The target was the antibiotic biosynthesis monooxygenase domain protein from Syntrophotalea.

Target sequence: MALTVVAKFVAKAGKEEELKKEFLERIEPTRAEPGCISYELHQDIDNPAIMVFLENWKSKEDLEKHLAMPYLQSLLGLVGDMCAEPPEIRMATKIA

Starting nanobody (VHH), numbered sequentially along the chain: EVQLVESGGGLVQAGGSLRLSCVASGINASQELQAWYRQPPGNERDWVATIFLRFPFRADSVKGRFTVSRDNAKNTLYLQMNSLEPEDTATYYCWDDPNEIWGQGTLVTVSS

Backbone model:
Amino acid sequence: MALTVVAKFVAKAGKEEELKKEFLERIEPTRAEPGCISYELHQDIDNPAIMVFLENWKSKEDLEKHLAMPYLQSLLGLVGDMCAEPPEIRMATKIA
Amino acid sequence: EVQLVESGGGLVQAGGSLRLSCVASGINASQELQAWYRQPPGNERDWVATIFLRFPFRADSVKGRFTVSRDNAKNTLYLQMNSLEPEDTATYYCWDDPNEIWGQGTLVTVSS
């Protein structure tokens, strides 16, 4: 079953550009994953610390494979250091 | 009704260990995104650790010392706390993100 993920990250003060760089480095490898339908990074129009991924995956299992990839595990290891808040994550199925 | 009940808190000396439990009742909706927070005396509630699916994230202050895990069969979230420091003294709360529900908390006191 296809799965939509919305993930919001808030960088610590002074870490905005560094965190964005880390995110940008994962875009092309993620889009190359067979289970990735779309993977798009957004930045809040007023607050550069706030960044949001809009993701679509072919299945929950494909999302789990993504989360297990070494390049993503390394990114997740940075969250405690670089983010002011825990990530906010929602998983949803398209209904309309 | 949905409830989260924490247990396992207590008084422990610095360097010691505790394991906290959070039992969810009333639903099985908590298997995807759950977290531990803590509120030190006189301070705001701080994030400690999150488990998303089976992948943990931890606050920098507890990295290497705390481990979050979940037993889906028991509908229970755990926090294993090692190498405890006096700064870890707080009321620990579990949080179920999809239902936006807090538990009532369990007090951990770490003496020097």
């Amino acid at each position: 079953m296809a799965l939509t993920v919305v993930a919001k990250f808030v960088a610590k003060a002074g870490k905005e550009e560094e965190l964005k760089k880390e995110f940008l480095e994962r875009i092309e490898p993620t889009r190359a994953e067979p289970g990735c339908i779309s993977y798009e990074l957004h930045q809040d129009i007023d607050n550069p610390a706030i960044m949001v991924f809009l993701e679509n995956w072919k299945s929950k299992e494909d999302l789990e494979k993504h989360l297990a990839m070494p390049y993503l595990q390394s990114l997740l290891g940075l969250v405690g250091d670089m983010c002011a808040e825990p990530p906010e994550i929602r998983m949803a199925t398209k209904i309309a | 009704e949905v409830q989260l009940v924490e247990s396992g808190g207590g008084l422990v000396q610095a360097g010691g260990s505790l394991r906290l439990s959070c039992v969810a009742s009333g639903i099985n909706a908590s298997q995807e995104l759950q977290a531990w927070y803590r509120q030190p005396p006189g301070n705001e509630r701080d994030w400690v650790a999150t488990i998303f699916l089976r992948f943990p994230f931890r606050a920098d202050s507890v990295k290497g010392r705390f481990t979050v895990s979940r037993d889906n069969a028991k509908n229970t979230l755990y926090l294993q706390m090692n190498s405890l420091e006096p700064e870890d003294t707080a009321t620990y709360y579990c949080w179920d993100d999809p239902n936006e529900i807090w538990g009532q908390g369990t007090l951990v006191t770490v003496s020097s």

All structures and binding effects described here were predicted computationally, and none was measured.

## Variant 1: Leu33Trp

Once Leu33Trp was introduced, the nanobody became a much weaker binder in the prediction. Leu33, in CDR1, rested against Ile89 on a strand of the target. Tryptophan kept that contact and spread onto the flanking Glu88 and Arg90. Broader contact did not help, possibly because the bulky indole was hard to accommodate against this strand. The starting design remained the parent sequence.

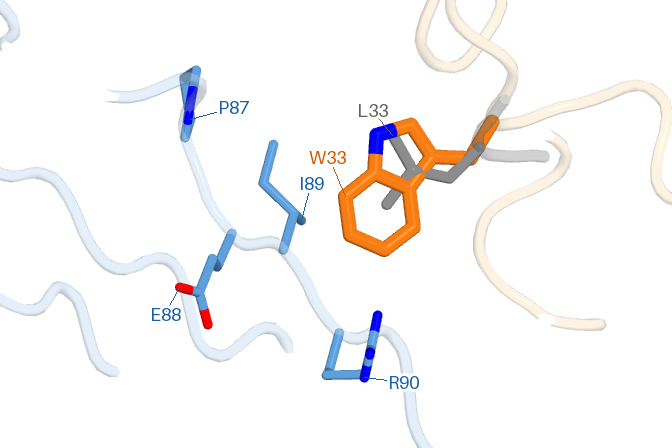
Leu33Trp beside target Glu88, Ile89 and Arg90, with the old side chain in gray, the new one in orange and target residues in blue. Only one of the repeated predictions is pictured each time, with dashes for its possible hydrogen bonds; the text follows the consensus of the predictions, so the two can differ.

## Variant 2: Leu33Glu

Swapping in Leu33Glu left the nanobody an about equally good predicted binder. Glutamate traded the nonpolar contact with target Ile89 for a hydrogen bond to that residue's backbone. Elsewhere, binder Glu32 and Arg54 lost their salt bridges with target Lys60 and Glu64, respectively, and binder Asp60 lost contact with target Asp81. The new bond may have offset these losses, or they may have mattered little. Leu33 was retained.

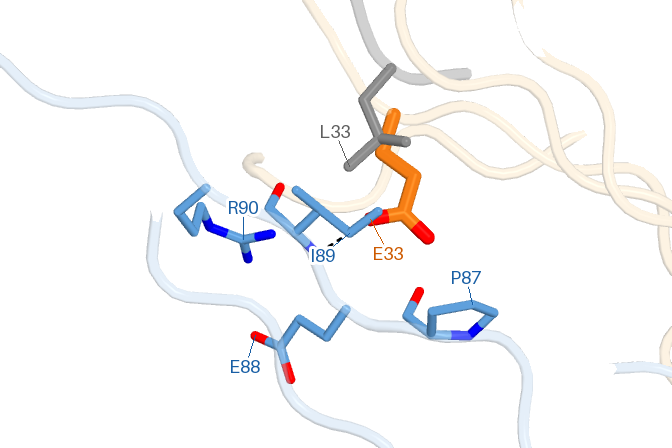
Leu33Glu shown with target Pro87, Glu88, Ile89 and Arg90.

## Variant 3: Phe55Ile

Binding-wise, the Phe55Ile variant was predicted to be impaired. Phe55, in CDR2, lay across Leu67 and Ala68 on a target helix. Isoleucine reached only Leu67, and the neighbouring salt bridge between binder Arg54 and target Glu64 also disappeared. A shorter, branched side chain probably covered this helical surface less well than a flat ring. The replacement was discarded.

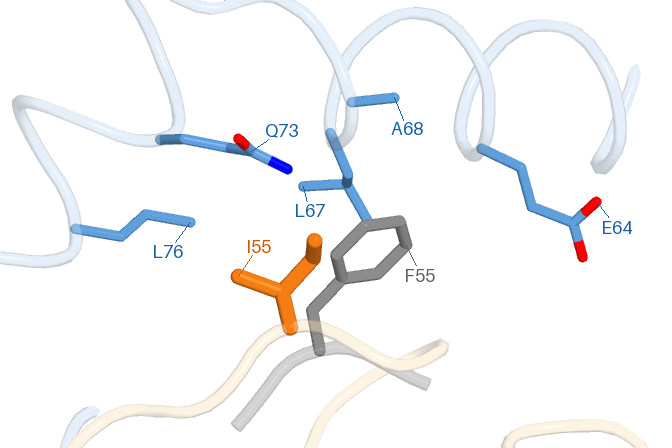
Phe55Ile shown with target Glu64, Leu67, Ala68, Gln73 and Leu76.

## Variant 4: Phe57Met

The predicted result for Phe57Met was an improvement. Phe57, in CDR2, contacted only Leu76 of the target. Methionine preserved that contact and also reached Val79 and Pro87, spanning a nonpolar patch formed by helix and loop residues. Its flexible, unbranched chain probably followed this surface more closely than the rigid ring could. This variant became the parent sequence.

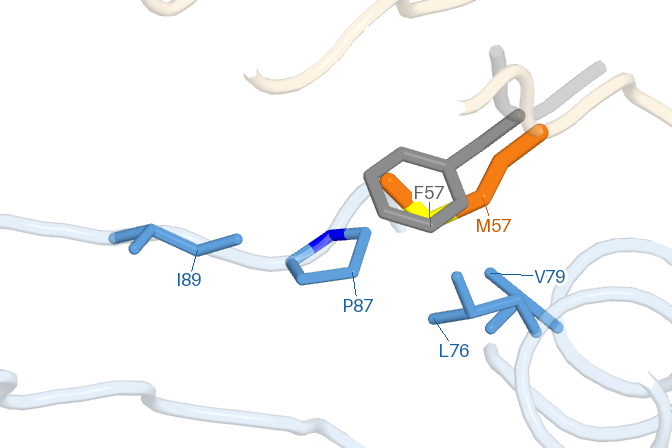
Phe57Met shown with target Leu76, Val79, Pro87 and Ile89.

## Variant 5: Asp97Val

With Asp97Val introduced, the nanobody was predicted to bind neither more tightly nor more weakly. Asp97, in CDR3, formed a salt bridge with target Arg90, whereas valine only grazed Ile89 and Arg90. Binder Leu53 meanwhile gained a contact with target Lys60. The salt bridge appeared dispensable, perhaps because binder Glu100 also paired with Arg90. The parent sequence kept Asp97.

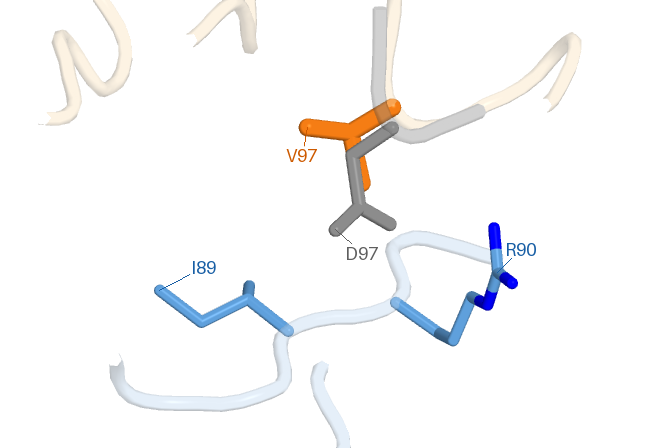
Asp97Val shown with target Ile89 and Arg90.

## Variant 6: Glu100Pro

Swapping in Glu100Pro left the nanobody a weaker predicted binder of the target. Glu100, also in CDR3, lost its salt bridge with target Arg90, and proline made no lasting contact in its place. A contact gained between binder Phe52 and target Leu63 did not compensate. This charge pair may have mattered more than that of Asp97, but proline also restricts the backbone and could have disturbed the loop. Glu100 was retained.

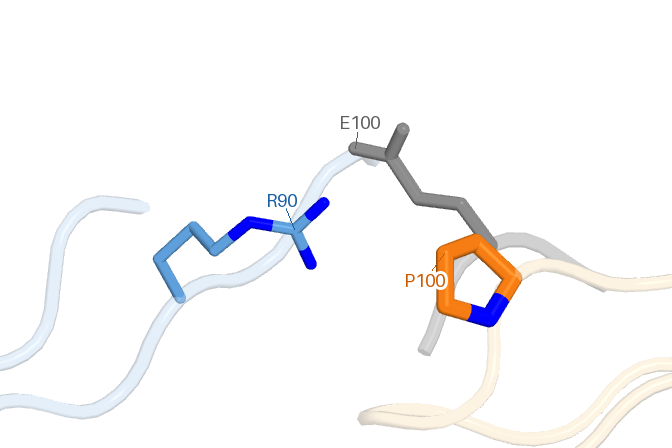
Glu100Pro shown with target Arg90.

## Variant 7: Arg58Tyr

In terms of binding, the Arg58Tyr variant was predicted to be improved. Position 58, in CDR2, made only glancing contact with target Gly80 as either arginine or tyrosine, so the contacts did not explain the gain. An indirect effect of removing a positive charge or adding a ring next to Met57 was possible, but was not established. Tyr58 joined Met57 in the parent sequence.

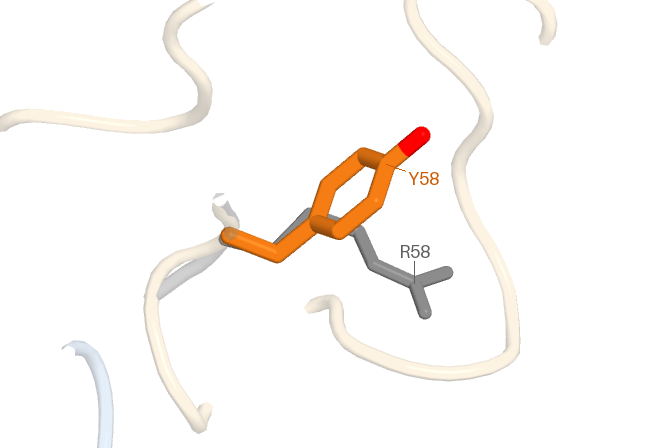
Arg58Tyr, with no target residue close enough to be drawn.

## Variant 8: Arg54Lys

Overall, Arg54Lys was predicted to be a neutral change. Arg54, in CDR2, formed a salt bridge with Glu64 on the target helix. Lysine kept the positive charge but made no persistent contact with the target. The bridge itself therefore seemed to contribute little, as is common for charge pairs exposed to water. The parent sequence was unchanged.

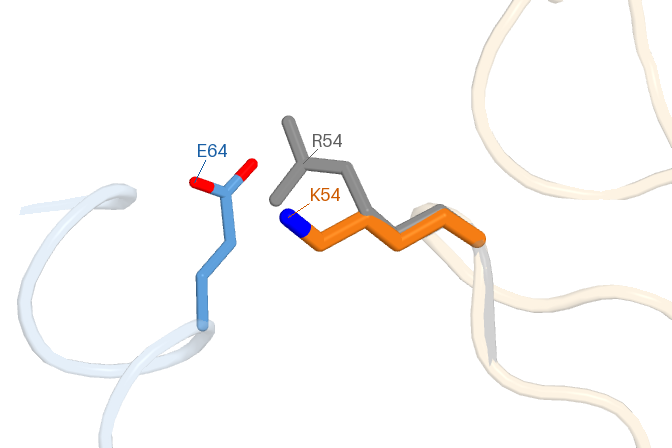
Arg54Lys shown with target Glu64.

## Variant 9: Ala29Gly

Once Ala29Gly was introduced, the nanobody was neither a tighter nor a weaker predicted binder. Neither alanine nor glycine at this CDR1 position engaged the target consistently. Removing the methyl group thus cost no contact, and any added backbone flexibility had no evident effect. Ala29 was kept.

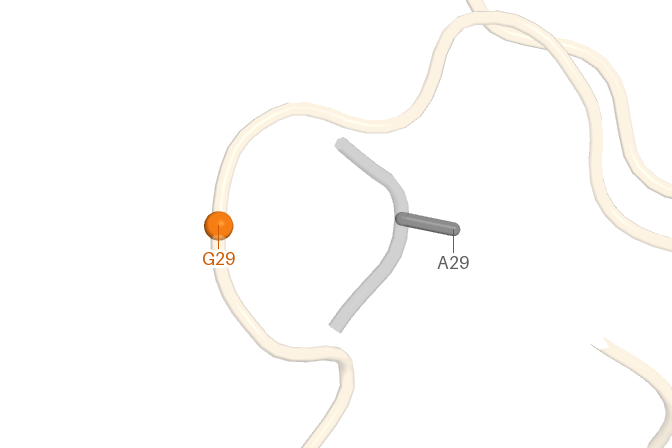
Ala29Gly, with the old binder overlaid on the new pose and no target residue close enough to be drawn.

## Variant 10: Pro98Asp

Swapping in Pro98Asp left predicted binding about as good as that of the parent sequence. Pro98, in CDR3, had no stable contact with the target, and aspartate merely brushed target Arg90 without forming a salt bridge. With binder Asp97 and Glu100 already paired to that arginine, another carboxylate probably had little to add. The replacement was not adopted.

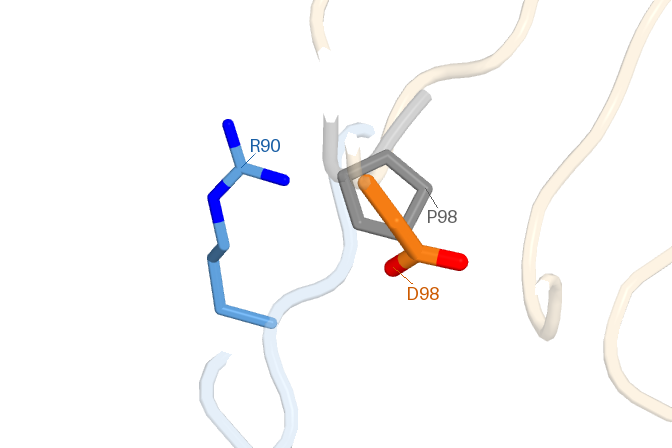
Pro98Asp shown with target Arg90.

## Variant 11: Glu32Ser

Binding-wise, the Glu32Ser variant was predicted to be essentially unchanged. Glu32, in CDR1, formed a salt bridge with target Lys60 and leaned on Met91, and the short serine maintained neither interaction. However, binder Gln31 came into contact with Lys60, and binder Phe55 with target Glu64. These adjustments may have made up for a modest loss. Glu32 stayed in the parent sequence.

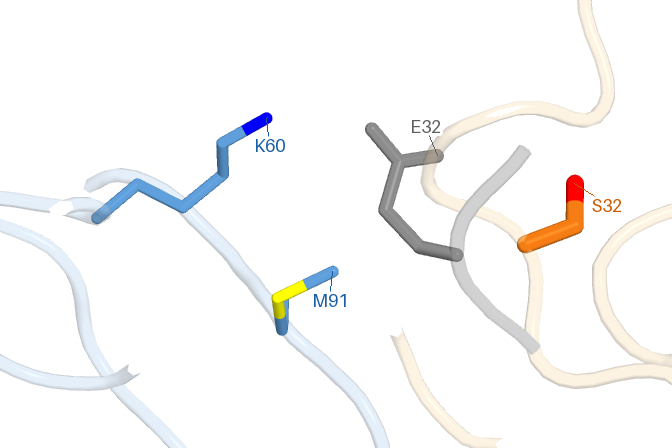
Glu32Ser shown with target Lys60 and Met91.

## Variant 12: Arg54Thr

The predicted result for Arg54Thr was a setback. Like lysine, threonine lost the salt bridge with target Glu64 and made no sustained contact, so that loss alone was an unlikely cause. Here the adjacent binder Phe55 also left target Leu67 and Ala68 and met Leu76 instead. The short, beta-branched threonine may have altered the CDR2 loop and displaced the ring in a way that the longer lysine did not. Arg54 was retained.

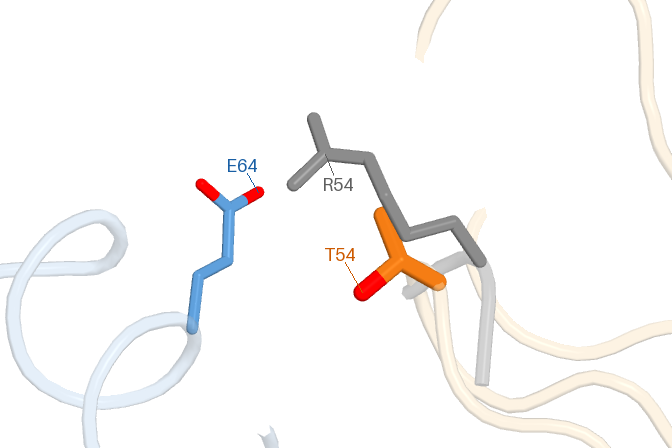
Arg54Thr shown with target Glu64.

## Variant 13: Leu33His

With Leu33His in place, predicted binding became neither tighter nor weaker. Histidine preserved the contact that leucine made with target Ile89 and added a hydrogen bond to its backbone. The bond brought no net gain, perhaps because it was offset by the cost of removing a polar group from water. Tolerance of glutamate and histidine, but not tryptophan, suggested that size mattered more than polarity here. The parent sequence kept Leu33.

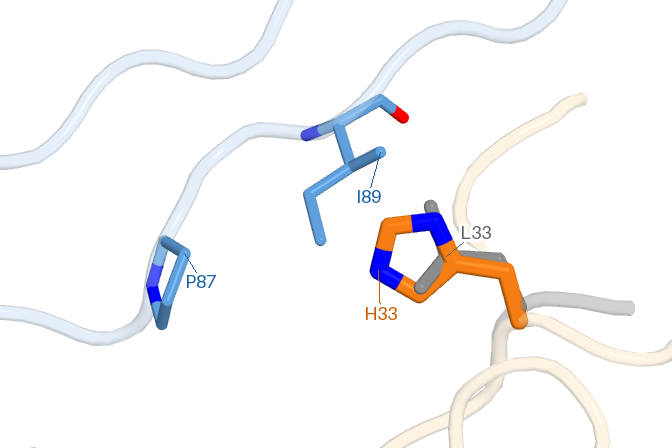
Leu33His shown with target Pro87 and Ile89.

## Variant 14: Phe55Leu

Swapping in Phe55Leu made the nanobody a weaker binder in the prediction. In the current parent sequence, Phe55 covered target Leu67, Ala68 and Gln73. Leucine held on to Leu67 and picked up Leu76, but gave up Ala68 and Gln73. As with isoleucine, hydrophobicity alone was insufficient, which suggested that the breadth of the aromatic ring suited this surface. The replacement was discarded.

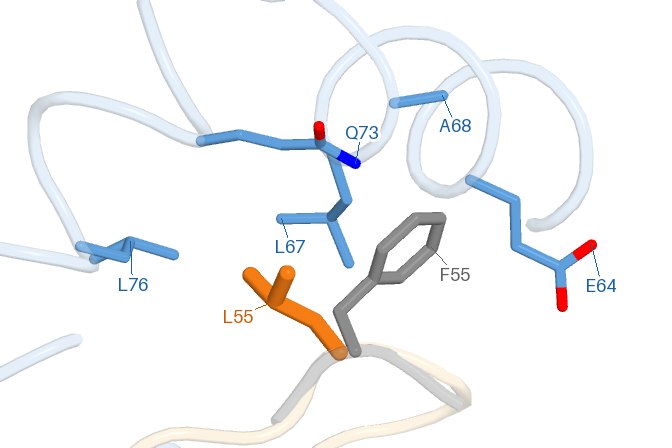
Phe55Leu shown with target Glu64, Leu67, Ala68, Gln73 and Leu76.

## Variant 15: Leu53Glu

For binding, the Leu53Glu variant was predicted to be severely impaired. Leu53, in CDR2, nestled among target Leu63, Glu64, Leu67 and Met91, where helix and strand residues met. Glutamate kept the Met91 contact and formed a salt bridge with target Lys60, but lost Leu63 and Leu67 and placed its negative charge near Glu64. The lost nonpolar contact and the charge repulsion probably far outweighed the new bridge. Leu53 was retained.

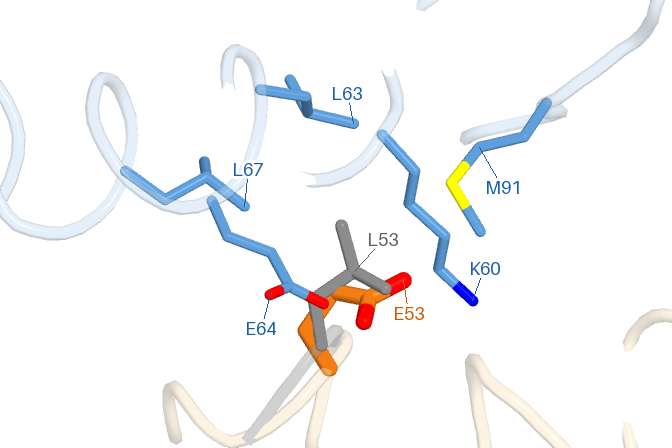
Leu53Glu shown with target Lys60, Leu63, Glu64, Leu67 and Met91.

## Variant 16: Ala59Thr

On balance, Ala59Thr was predicted to be a neutral change. Alanine and threonine at this CDR2 position both only skimmed target Gly80. The added hydroxyl and methyl groups found no new partner on the target, consistent with a position at the rim of the interface. Ala59 was kept.

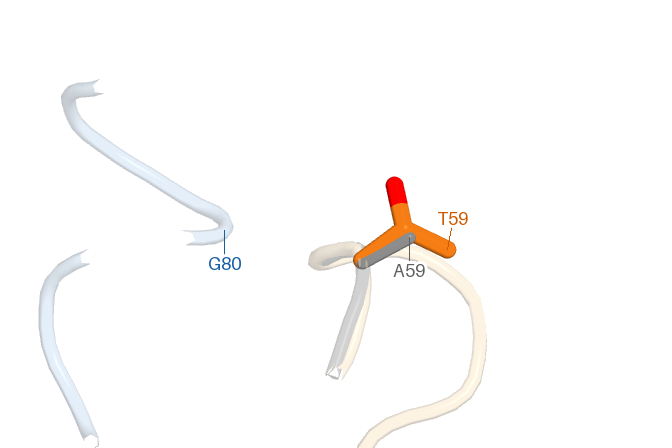
Ala59Thr shown with target Gly80.

## Variant 17: Phe52Leu

Once Phe52Leu was introduced, the nanobody was predicted to bind about as tightly as before. Phe52, in CDR2, sat against target Leu67, Ile89 and Met91, and leucine reproduced all of these contacts. Unlike position 55, this site appeared to be served equally well by an aliphatic side chain. The parent sequence kept Phe52.

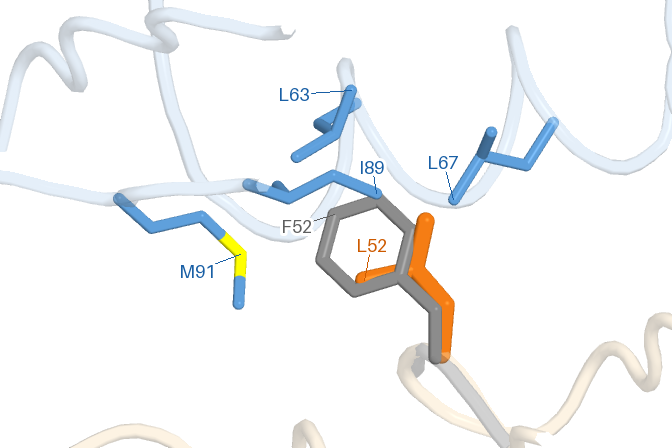
Phe52Leu shown with target Leu63, Leu67, Ile89 and Met91.

## Final design and target preferences

The best design carried Phe57Met/Arg58Tyr. It was predicted to bind far better than the starting nanobody, and its interface was modelled with confidence.

Final sequence: EVQLVESGGGLVQAGGSLRLSCVASGINASQELQAWYRQPPGNERDWVATIFLRFPMYADSVKGRFTVSRDNAKNTLYLQMNSLEPEDTATYYCWDDPNEIWGQGTLVTVSS

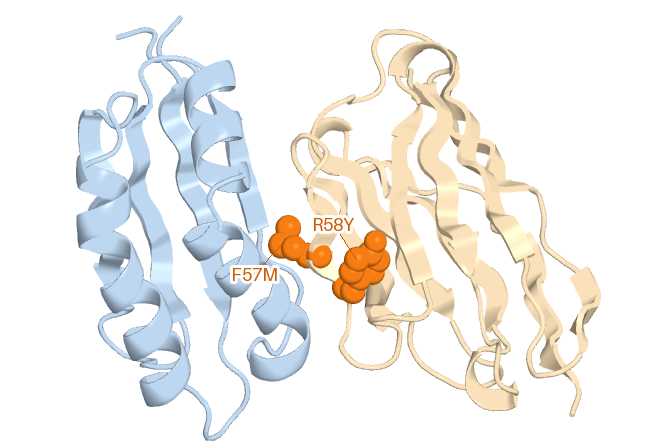
The whole final complex, with the target in pale blue, the binder in pale orange and the Phe57Met/Arg58Tyr side chains as orange spheres.

The predictions favored a nonpolar CDR2 surface laid across the target's helices and adjoining strand. They supported leucine at binder position 53 against target Leu63, Leu67 and Met91, and phenylalanine at 55 over Leu67 and Ala68. Flexible methionine was preferred at 57, reaching Leu76, Val79 and Pro87, while either phenylalanine or leucine suited 52. Tyrosine was favored over arginine at 58, for reasons the contacts did not reveal.

Around this core, the predictions favored a medium-sized residue at binder position 33 facing target Ile89, a long side chain such as arginine or lysine at 54, and glutamate over proline at 100 near target Arg90. The salt bridges of binder Glu32, Arg54 and Asp97 each appeared dispensable. The framework contacts of binder Trp47 with target Val79 and Pro86, Asp60 with Gly80 and the like-charged Asp81, and Lys63 with the Gly77 backbone were not tested by replacement.

The predictions argued most strongly against tryptophan at 33 and a negative charge at 53. They also disfavored branched aliphatic residues at 55, threonine at 54 and proline at 100.